The target was the antitoxin SocA-like Panacea domain-containing protein from Kocuria sp. SM24M-10.

Target sequence: MATAHDVAAYILAGNGPMTAMKLQKLCYYSQAFSLAWFNEPVFNNRIEAWTNGPVVRDLWLSHKGQFNVSEISEGKPEALSNRERGIIDAVLEAMGGLTGKQLSDRTHSEGPWAKNYDGDDAFPNGEITHEELAHYYRQVANA

Starting nanobody, numbered sequentially along the chain: DVQLQASGGGSVQAGGSLRLSCVASQNVSDLLVMGWYRQVPGSQRERVALIMANLLRYAGSVEGRFTISRDNAKNSIYLQMNNLKPEDSAVYYCRAISDGSYWGQGTQVTVSS

A model of the two together, with the target as the first chain:
Amino acid sequence: MATAHDVAAYILAGNGPMTAMKLQKLCYYSQAFSLAWFNEPVFNNRIEAWTNGPVVRDLWLSHKGQFNVSEISEGKPEALSNRERGIIDAVLEAMGGLTGKQLSDRTHSEGPWAKNYDGDDAFPNGEITHEELAHYYRQVANA
Amino acid sequence: DVQLQASGGGSVQAGGSLRLSCVASQNVSDLLVMGWYRQVPGSQRERVALIMANLLRYAGSVEGRFTISRDNAKNSIYLQMNNLKPEDSAVYYCRAISDGSYWGQGTQVTVSS
């Protein structure tokens, strides 16, 4: 099983440095579309609903305090399967040109974040589950 | 493997319209990204329009003039090209991205001044 760090490292290797917010959202959408299209997660890391959108908590621990991220040293892009790389490439093609703010704003209008966001002071932050991701994004694909 | 067949190219006067079609060998709702790319000889292929779920993206040079759409019942996407300009002349390619990247054959669009 790949990890969110592997996905993040793959994204950075192909696209260079970016804001932490953008990196997080691209990892989020990679997972969301893997679940929606293939009913398989790319990673099992917990996703939480934070103020600025979904966050992969374990990945945040690796970059917290950084505005721009150039590498995630724990990540190994070679751990990703061909299907997983294909999903990430599709996300990068469609969304890689958007800013972190544009991606964050998009997540704010979507069910998985909106259902699980409990306010800025929440602890623990609400979890966005595999089932919610698969269901929501599959419905959007079929619309 | 996904097979894609693009059609609808042709010649038109500046200010005219054309509609490109791309038929996929499987349901287009099962493809993560579909879109249109174009290439003039000697240049790199450029992204024109994409659709992923309900996200539509356009190159700045075509925004407001071109519209991408999807018809799940016909396993097709379309590119409606309005107010065409000579600089829109190119070979247009349909692309699908899912478990890999798949390209259709190109269709020539030629816009005369």
């Amino acid at each position: 099983m790949a990890t969110a760090h592997d996905v993040a490292a793959y994204i950075l290797a192909g696209n260079g440095p970016m804001t932490a917010m953008k990196l997080q959202k691209l990892c989020y959408y990679s997972q969301a579309f893997s679940l929606a299209w293939f009913n398989e997660p790319v990673f099992n890391n917990r996703i939480e609903a934070w103020t600025n959108g979904p966050v992969v908590r374990d990945l945040w621990l690796s970059h917290k305090g950084q505005f721009n991220v150039s590498e995630i040293s724990e990540g190994k892009p070679e751990a990703l399967s061909n299907r997983e790389r294909g999903i990430i490439d599709a996300v990068l093609e469609a969304m890689g040109g958007l800013t972190g703010k544009q991606l964050s704003d998009r997540t704010h209008s979507e069910g998985p974040w909106a259902k699980n966001y409990d306010g800025d002071d929440a602890f623990p932050n609400g979890e966005i589950t595999h089932e919610e991701l698969a269901h929501y994004y599959r419905q959007v694909a079929n619309a | 493997d996904v097979q894609l067949q693009a059609s609808g190219g042709g010649s038109v006067q500046a200010g005219g319209s054309l509609r490109l079609s791309c038929v996929a060998s499987q349901n287009v709702s099962d493809l993560l990204v579909m879109g249109w790319y174009r290439q003039v000889p000697g240049s790199q292929r450029e992204r024109v329009a994409l659709i992923m779920a309900n996200l539509l993206r356009y190159a700045g040079s075509v925004e407001g003039r071109f519209t991408i759409s999807r018809d799940n019942a016909k396993n097709s996407i379309y590119l409606q090209m309005n107010n065409l300009k000579p600089e829109d002349s190119a070979v247009y390619y349909c692309r699908a991205i899912s478990d890999g990247s798949y390209w259709g054959q190109g269709t020539q669009v030629t816009v005369s001044s």

Every structure and binding outcome here was predicted by computation, and none was measured.

## Round 1: N54V/R57A

In the binder's CDR2, N54 hydrogen-bonded to target R106 and touched V140, while R57 bonded to the target's A94 backbone and lay against L98. After N54V/R57A, predicted binding deteriorated sharply. Valine still touched V140, but alanine only grazed A94. Losing both hydrogen bonds was the likely cost, and the starting nanobody remained the working design.

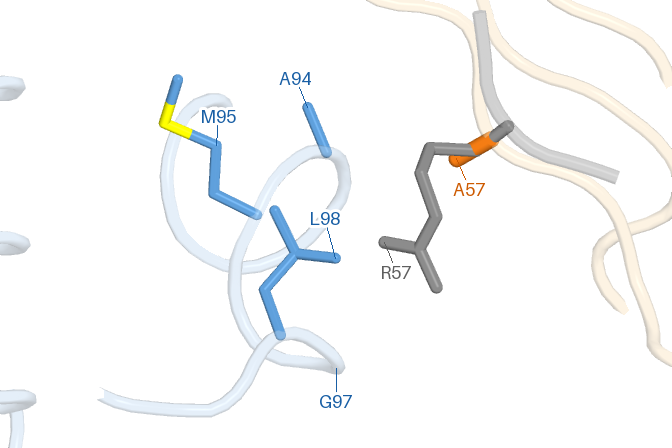
R57A near target A94, M95 and L98, with the old side chain gray, the new one orange and target residues blue. Dashes in these pictures mark polar contacts in a single prediction; the text counts only contacts that most of the models share.

## Round 2: R95K/S98E

In CDR3, R95 formed a salt bridge with target E93, and S98 brushed target F38, G86 and I87. Introducing R95K/S98E gave much looser modelled binding. Lysine kept the bridge, and glutamate only grazed F38, so the contacts did not explain so large a loss.

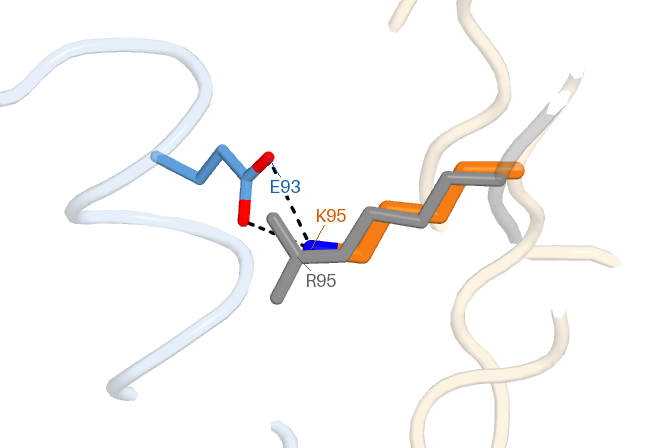
R95K beside target E93.

## Round 3: L55D/I97N

Binder L55 rested on target A94, M95 and R106, and binder I97 on A90 and E93. The L55D/I97N mutant was expected to bind far less avidly than the working design. It could not be placed reliably on the target, perhaps because polar groups are costly to bury where hydrocarbon had been.

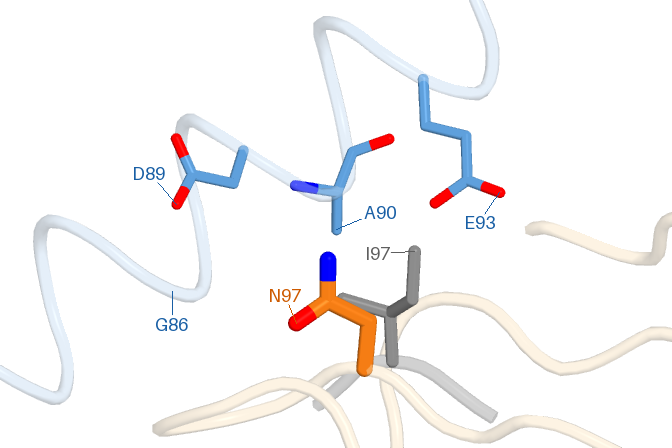
I97N with target G86, D89, A90 and E93.

## Round 4: R57D/I97L

These swaps replaced the arginine at target A94 and L98 and the isoleucine over target A90 and E93. The computed call for R57D/I97L was that binding fell steeply. Leucine preserved the packing, and binder D99 reached target F38, but aspartate found no lasting partner. The missing arginine was the likelier cause, though it was not tested alone.

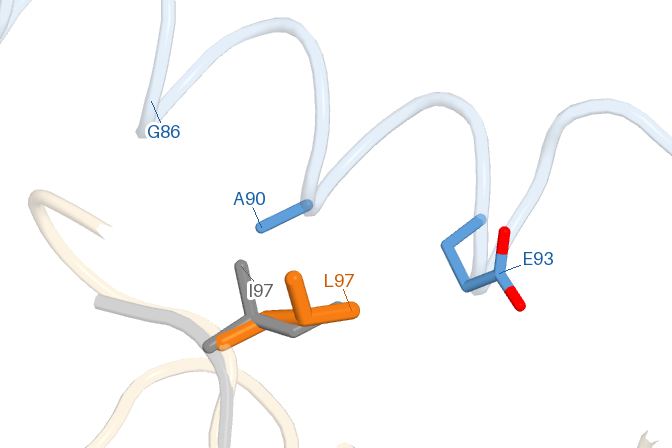
I97L beside target G86, A90 and E93.

## Round 5: V33A/N54D

V33 in CDR1 touched target A90, while binder N54 engaged R106 and V140. V33A/N54D was predicted to reduce binding. Aspartate formed a salt bridge with R106, but alanine lost steady contact, and binder L55 and R57 slipped off target A94 and L98, respectively. The lost packing may have outweighed the new charge pair.

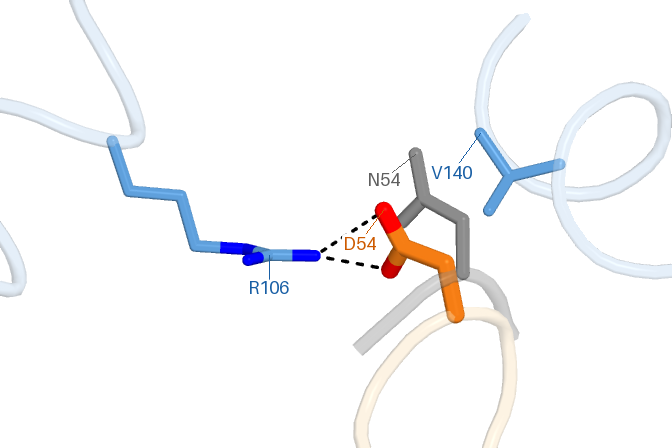
N54D with target R106 and V140.

## Round 6: L32I/L55F

Binder L32 lay against target W37, I87 and A90, and binder L55 against A94, M95 and R106. Predicted binding after L32I/L55F remained comparable. Isoleucine added target F38, and phenylalanine traded A94 for target Y29, while binder R57 shifted its backbone bond to target E93. Gains and losses apparently balanced, and neither hydrophobic swap was kept.

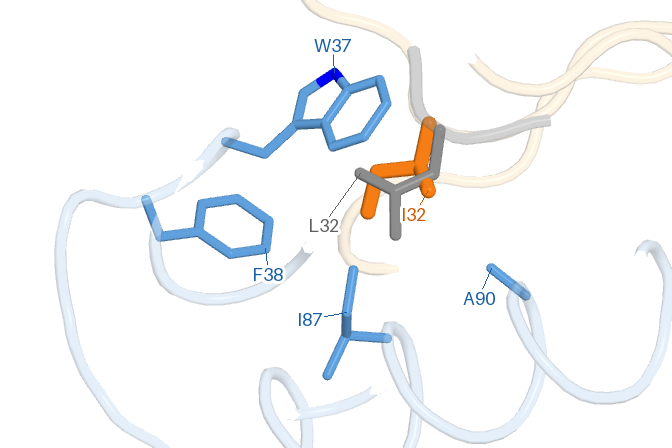
L32I among target W37, F38, I87 and A90.

## Round 7: N54D/D99E

Binder N54 hydrogen-bonded to target R106, while D99 in CDR3 only skimmed target F38, N82 and G86. Introducing N54D/D99E gave tighter predicted binding. D54 formed a salt bridge with R106 and stayed against V140. The longer E99 side chain lay on F38 and bridged to target R83, and binder N72 gained a bond to the target's A143 backbone. Pairing acids with two target arginines plausibly helped, and both swaps entered the working design.

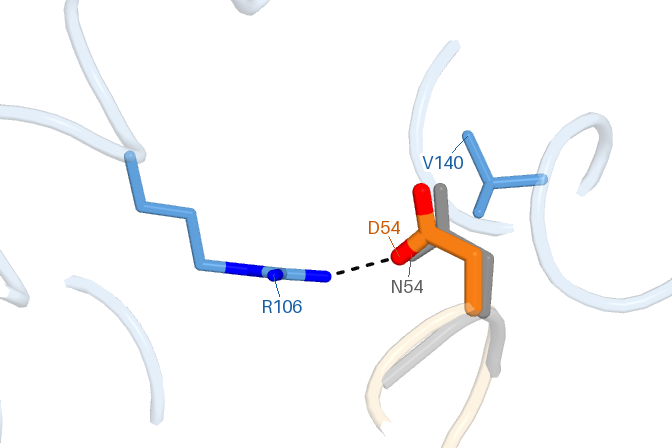
N54D beside target R106 and V140.

## Round 8: M52F/S98A

Binder M52 nestled among target F33, V91 and A94, and binder S98 lightly met F38, G86 and I87. The M52F/S98A mutant was expected to bind far less avidly than the working design. The ring added target A90 and M95, while alanine grazed only G86. However, binder D30 lost its backbone hydrogen bond to target W37 and its salt bridge to R138, and binder L55 left R106. The rigid ring may have displaced its neighbors.

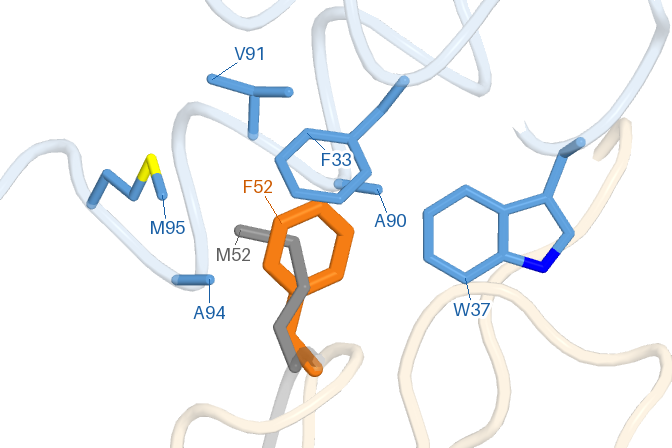
M52F among target F33, A90, V91, A94 and M95.

## Round 9: L32Y/S98A

Binder L32 now touched target F33, W37, I87 and A90, with binder S98 at the edge of that patch. The computed call for L32Y/S98A put binding down. Tyrosine exchanged F33 for target F38 and G86, and alanine just brushed G86. Binder S29 and D30 lost their backbone bonds to W37, and D30 its bridge to target R138, suggesting that CDR1 had shifted.

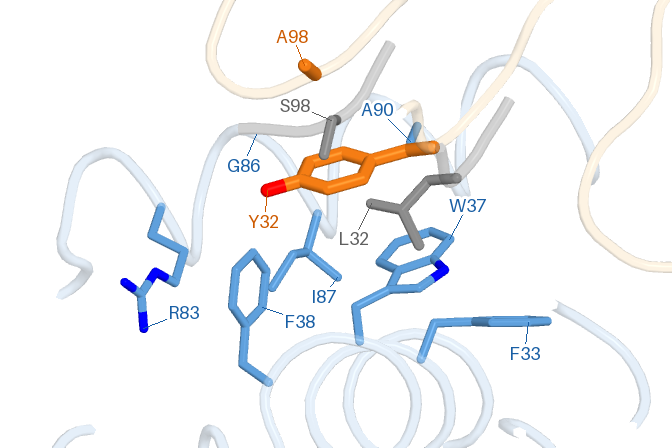
L32Y/S98A near target W37, F38, G86 and I87.

## Round 10: D30L/M52F

Binder D30 held target W37 and R138, and binder M52 sat against F33, V91 and A94. After D30L/M52F, modelled binding deteriorated. Leucine made no stable contact, while phenylalanine spread onto target W37, A90 and M95. Binder L55 again left R106, and binder N72 lost its bonds to the target's C-terminal backbone. Extra aromatic packing seemingly could not repay the lost polar links.

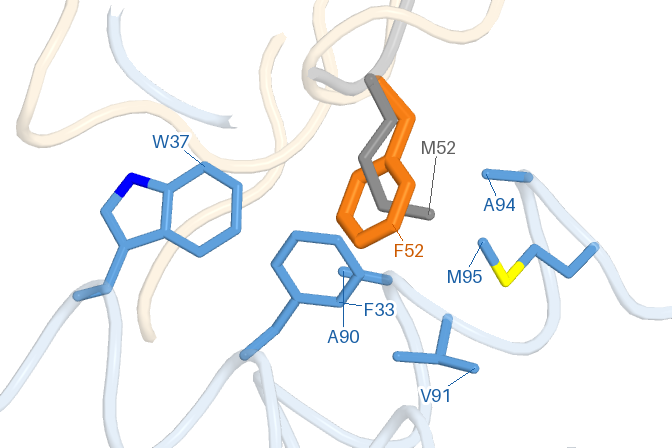
M52F with target F33, W37, V91 and A94.

## Round 11: D30L/L32Y

Both swaps fell in CDR1, where D30 bonded to target W37 and R138 and L32 covered the patch around target I87. Introducing D30L/L32Y loosened predicted binding. Tyrosine again reached target F38 and G86, but L30 had no steady partner, and binder S29 and N72 lost their hydrogen bonds. Those losses probably outweighed the ring's new contacts.

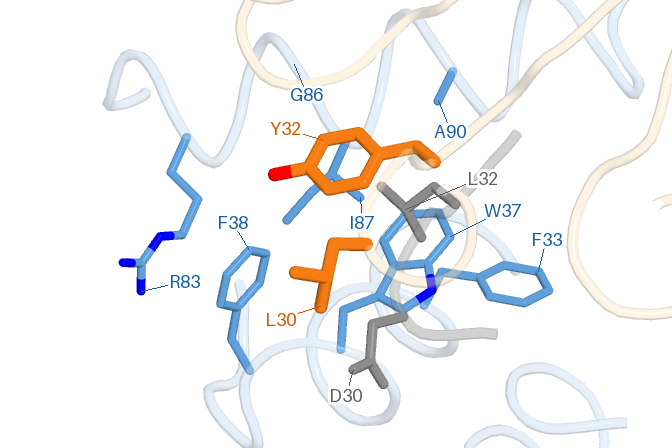
D30L/L32Y near target F33, W37, F38 and I87.

## Round 12: L32Y/S98G

Binder L32 contacted target F33, W37, I87 and A90, while binder S98 skimmed F38, G86 and I87. The L32Y/S98G mutant was expected to bind much less avidly than the working design. Tyrosine's contacts and the broken CDR1 bonds matched round 9, and glycine grazed target G86. The two variants differed only at position 98, so the steeper loss may have reflected glycine making CDR3 more flexible.

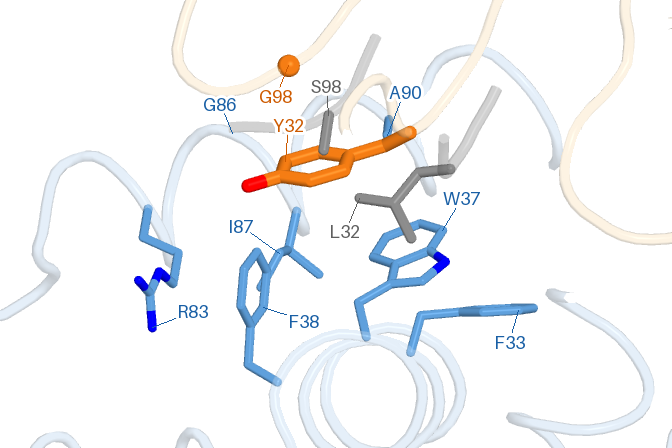
L32Y/S98G near target W37, F38, G86 and I87.

## Round 13: L32Y/V33A

Binder neighbors L32 and V33 both touched target A90, with L32 also meeting target F33, W37 and I87. L32Y/V33A was predicted to enhance binding, and both swaps joined the working design. Tyrosine lay on target W37, F38, G86 and I87, while alanine scarcely reached A90. Binder M52, A53 and E99 gained target W37, A141 and N82, respectively.

The S29 and D30 bonds vanished here too, so their loss alone could not explain the earlier tyrosine results. A smaller neighbor may have let the ring settle. Each swap had appeared in a losing pair, which suggested that they depended on each other.

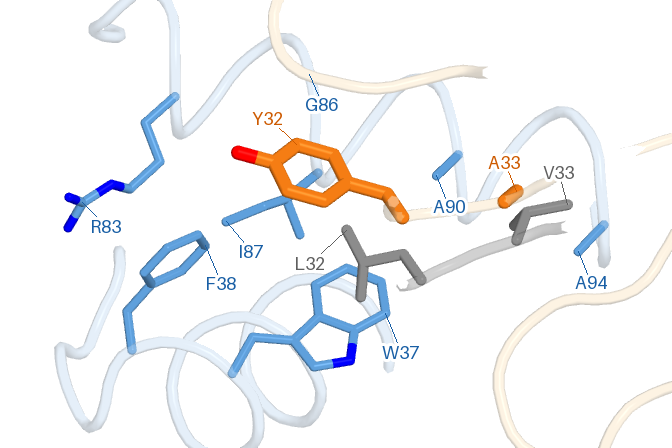
L32Y/V33A among target W37, F38, G86, I87 and A90.

## Round 14: Y32N/R95F

Binder Y32 covered target W37, F38, G86 and I87, and binder R95 paired with E93. The computed call for Y32N/R95F put binding far down. No dependable bound arrangement emerged, probably because a broad aromatic contact and a salt bridge were removed together.

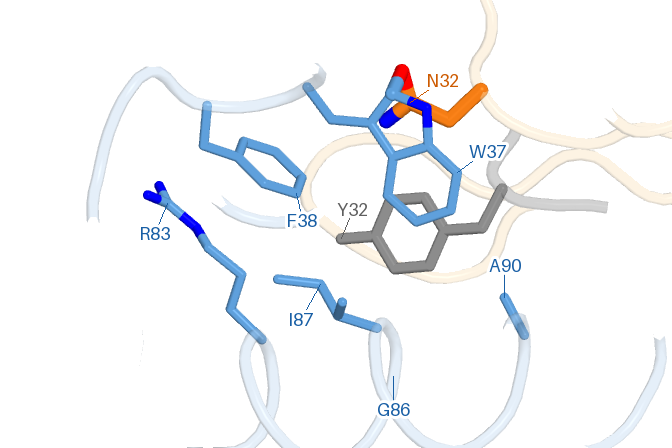
Y32N with target W37, F38, G86 and I87.

## Round 15: Y32F/S98L

Binder Y32 occupied the same patch, and binder S98 now grazed only target G86. Y32F/S98L was predicted to reduce binding greatly. Phenylalanine kept the ring's contacts and added target A90, while leucine hardly touched G86. The contacts left the loss unexplained, although either missing hydroxyl or leucine's bulk could have mattered.

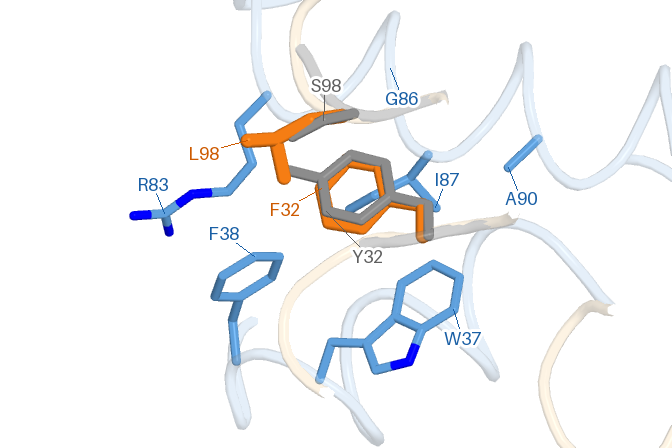
Y32F/S98L near target W37, F38, G86, I87 and A90.

## Round 16: L50S/I97T

Binder L50 leaned on target E93 and A94, and binder I97 on D89, A90 and E93. After L50S/I97T, predicted binding deteriorated severely. Serine hydrogen-bonded to the E93 backbone, but threonine no longer touched E93, and binder R47 and R57 lost their bonds to the target backbone. The larger hydrophobic residues had probably shielded and positioned this polar network.

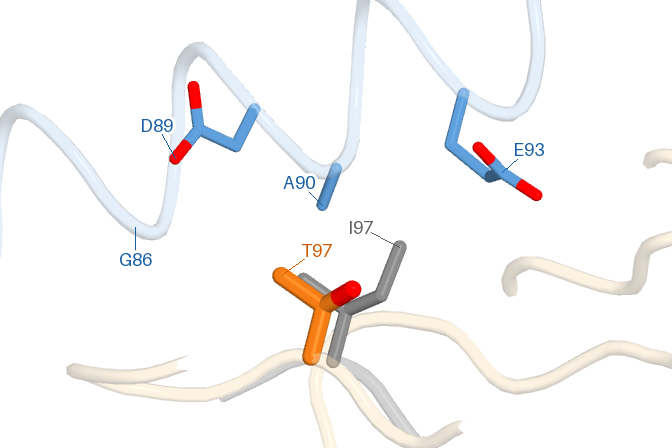
I97T beside target D89, A90 and E93.

## What the predictions favored

The best design came from round 13. It carried L32Y/V33A/N54D/D99E, had a confidently modelled interface and was predicted to bind better than the starting nanobody.

Final sequence: DVQLQASGGGSVQAGGSLRLSCVASQNVSDLYAMGWYRQVPGSQRERVALIMADLLRYAGSVEGRFTISRDNAKNSIYLQMNNLKPEDSAVYYCRAISEGSYWGQGTQVTVSS

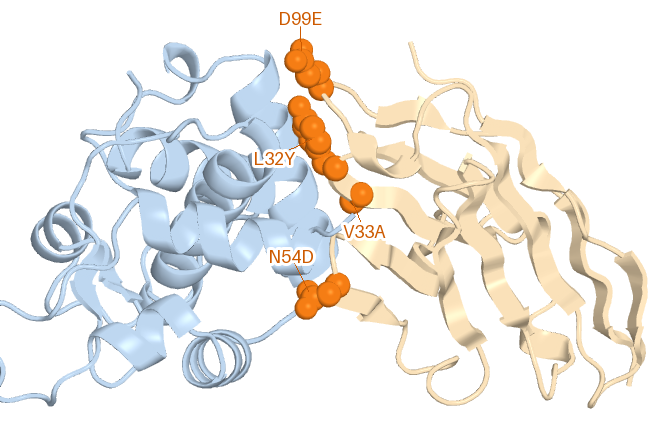
The final complex, with the target pale blue, the binder pale orange and the side chains changed from the start as orange spheres.

The predictions favored hydrophobic packing along the target helix bearing A90 and A94, supplied by binder L50, M52, L55 and I97. Within that surface, target E93 took salt bridges from binder R47 and R95 and a hydrogen bond from binder Y37, while binder R57 held the A94 backbone. Acids at binder positions 54 and 99, facing target R106 and R83, were favored as a pair. Tyrosine at 32 suited the target's W37 and F38 patch, but came out ahead only alongside alanine at 33.

The predictions disfavored variants that put polar residues at binder positions 50, 55 or 97, replaced R57 or R95, or placed phenylalanine at 52. Every variant that replaced S98 also fared worse, despite that serine's faint contact. Because all swaps came in pairs, these cautions applied most firmly to the combinations tried.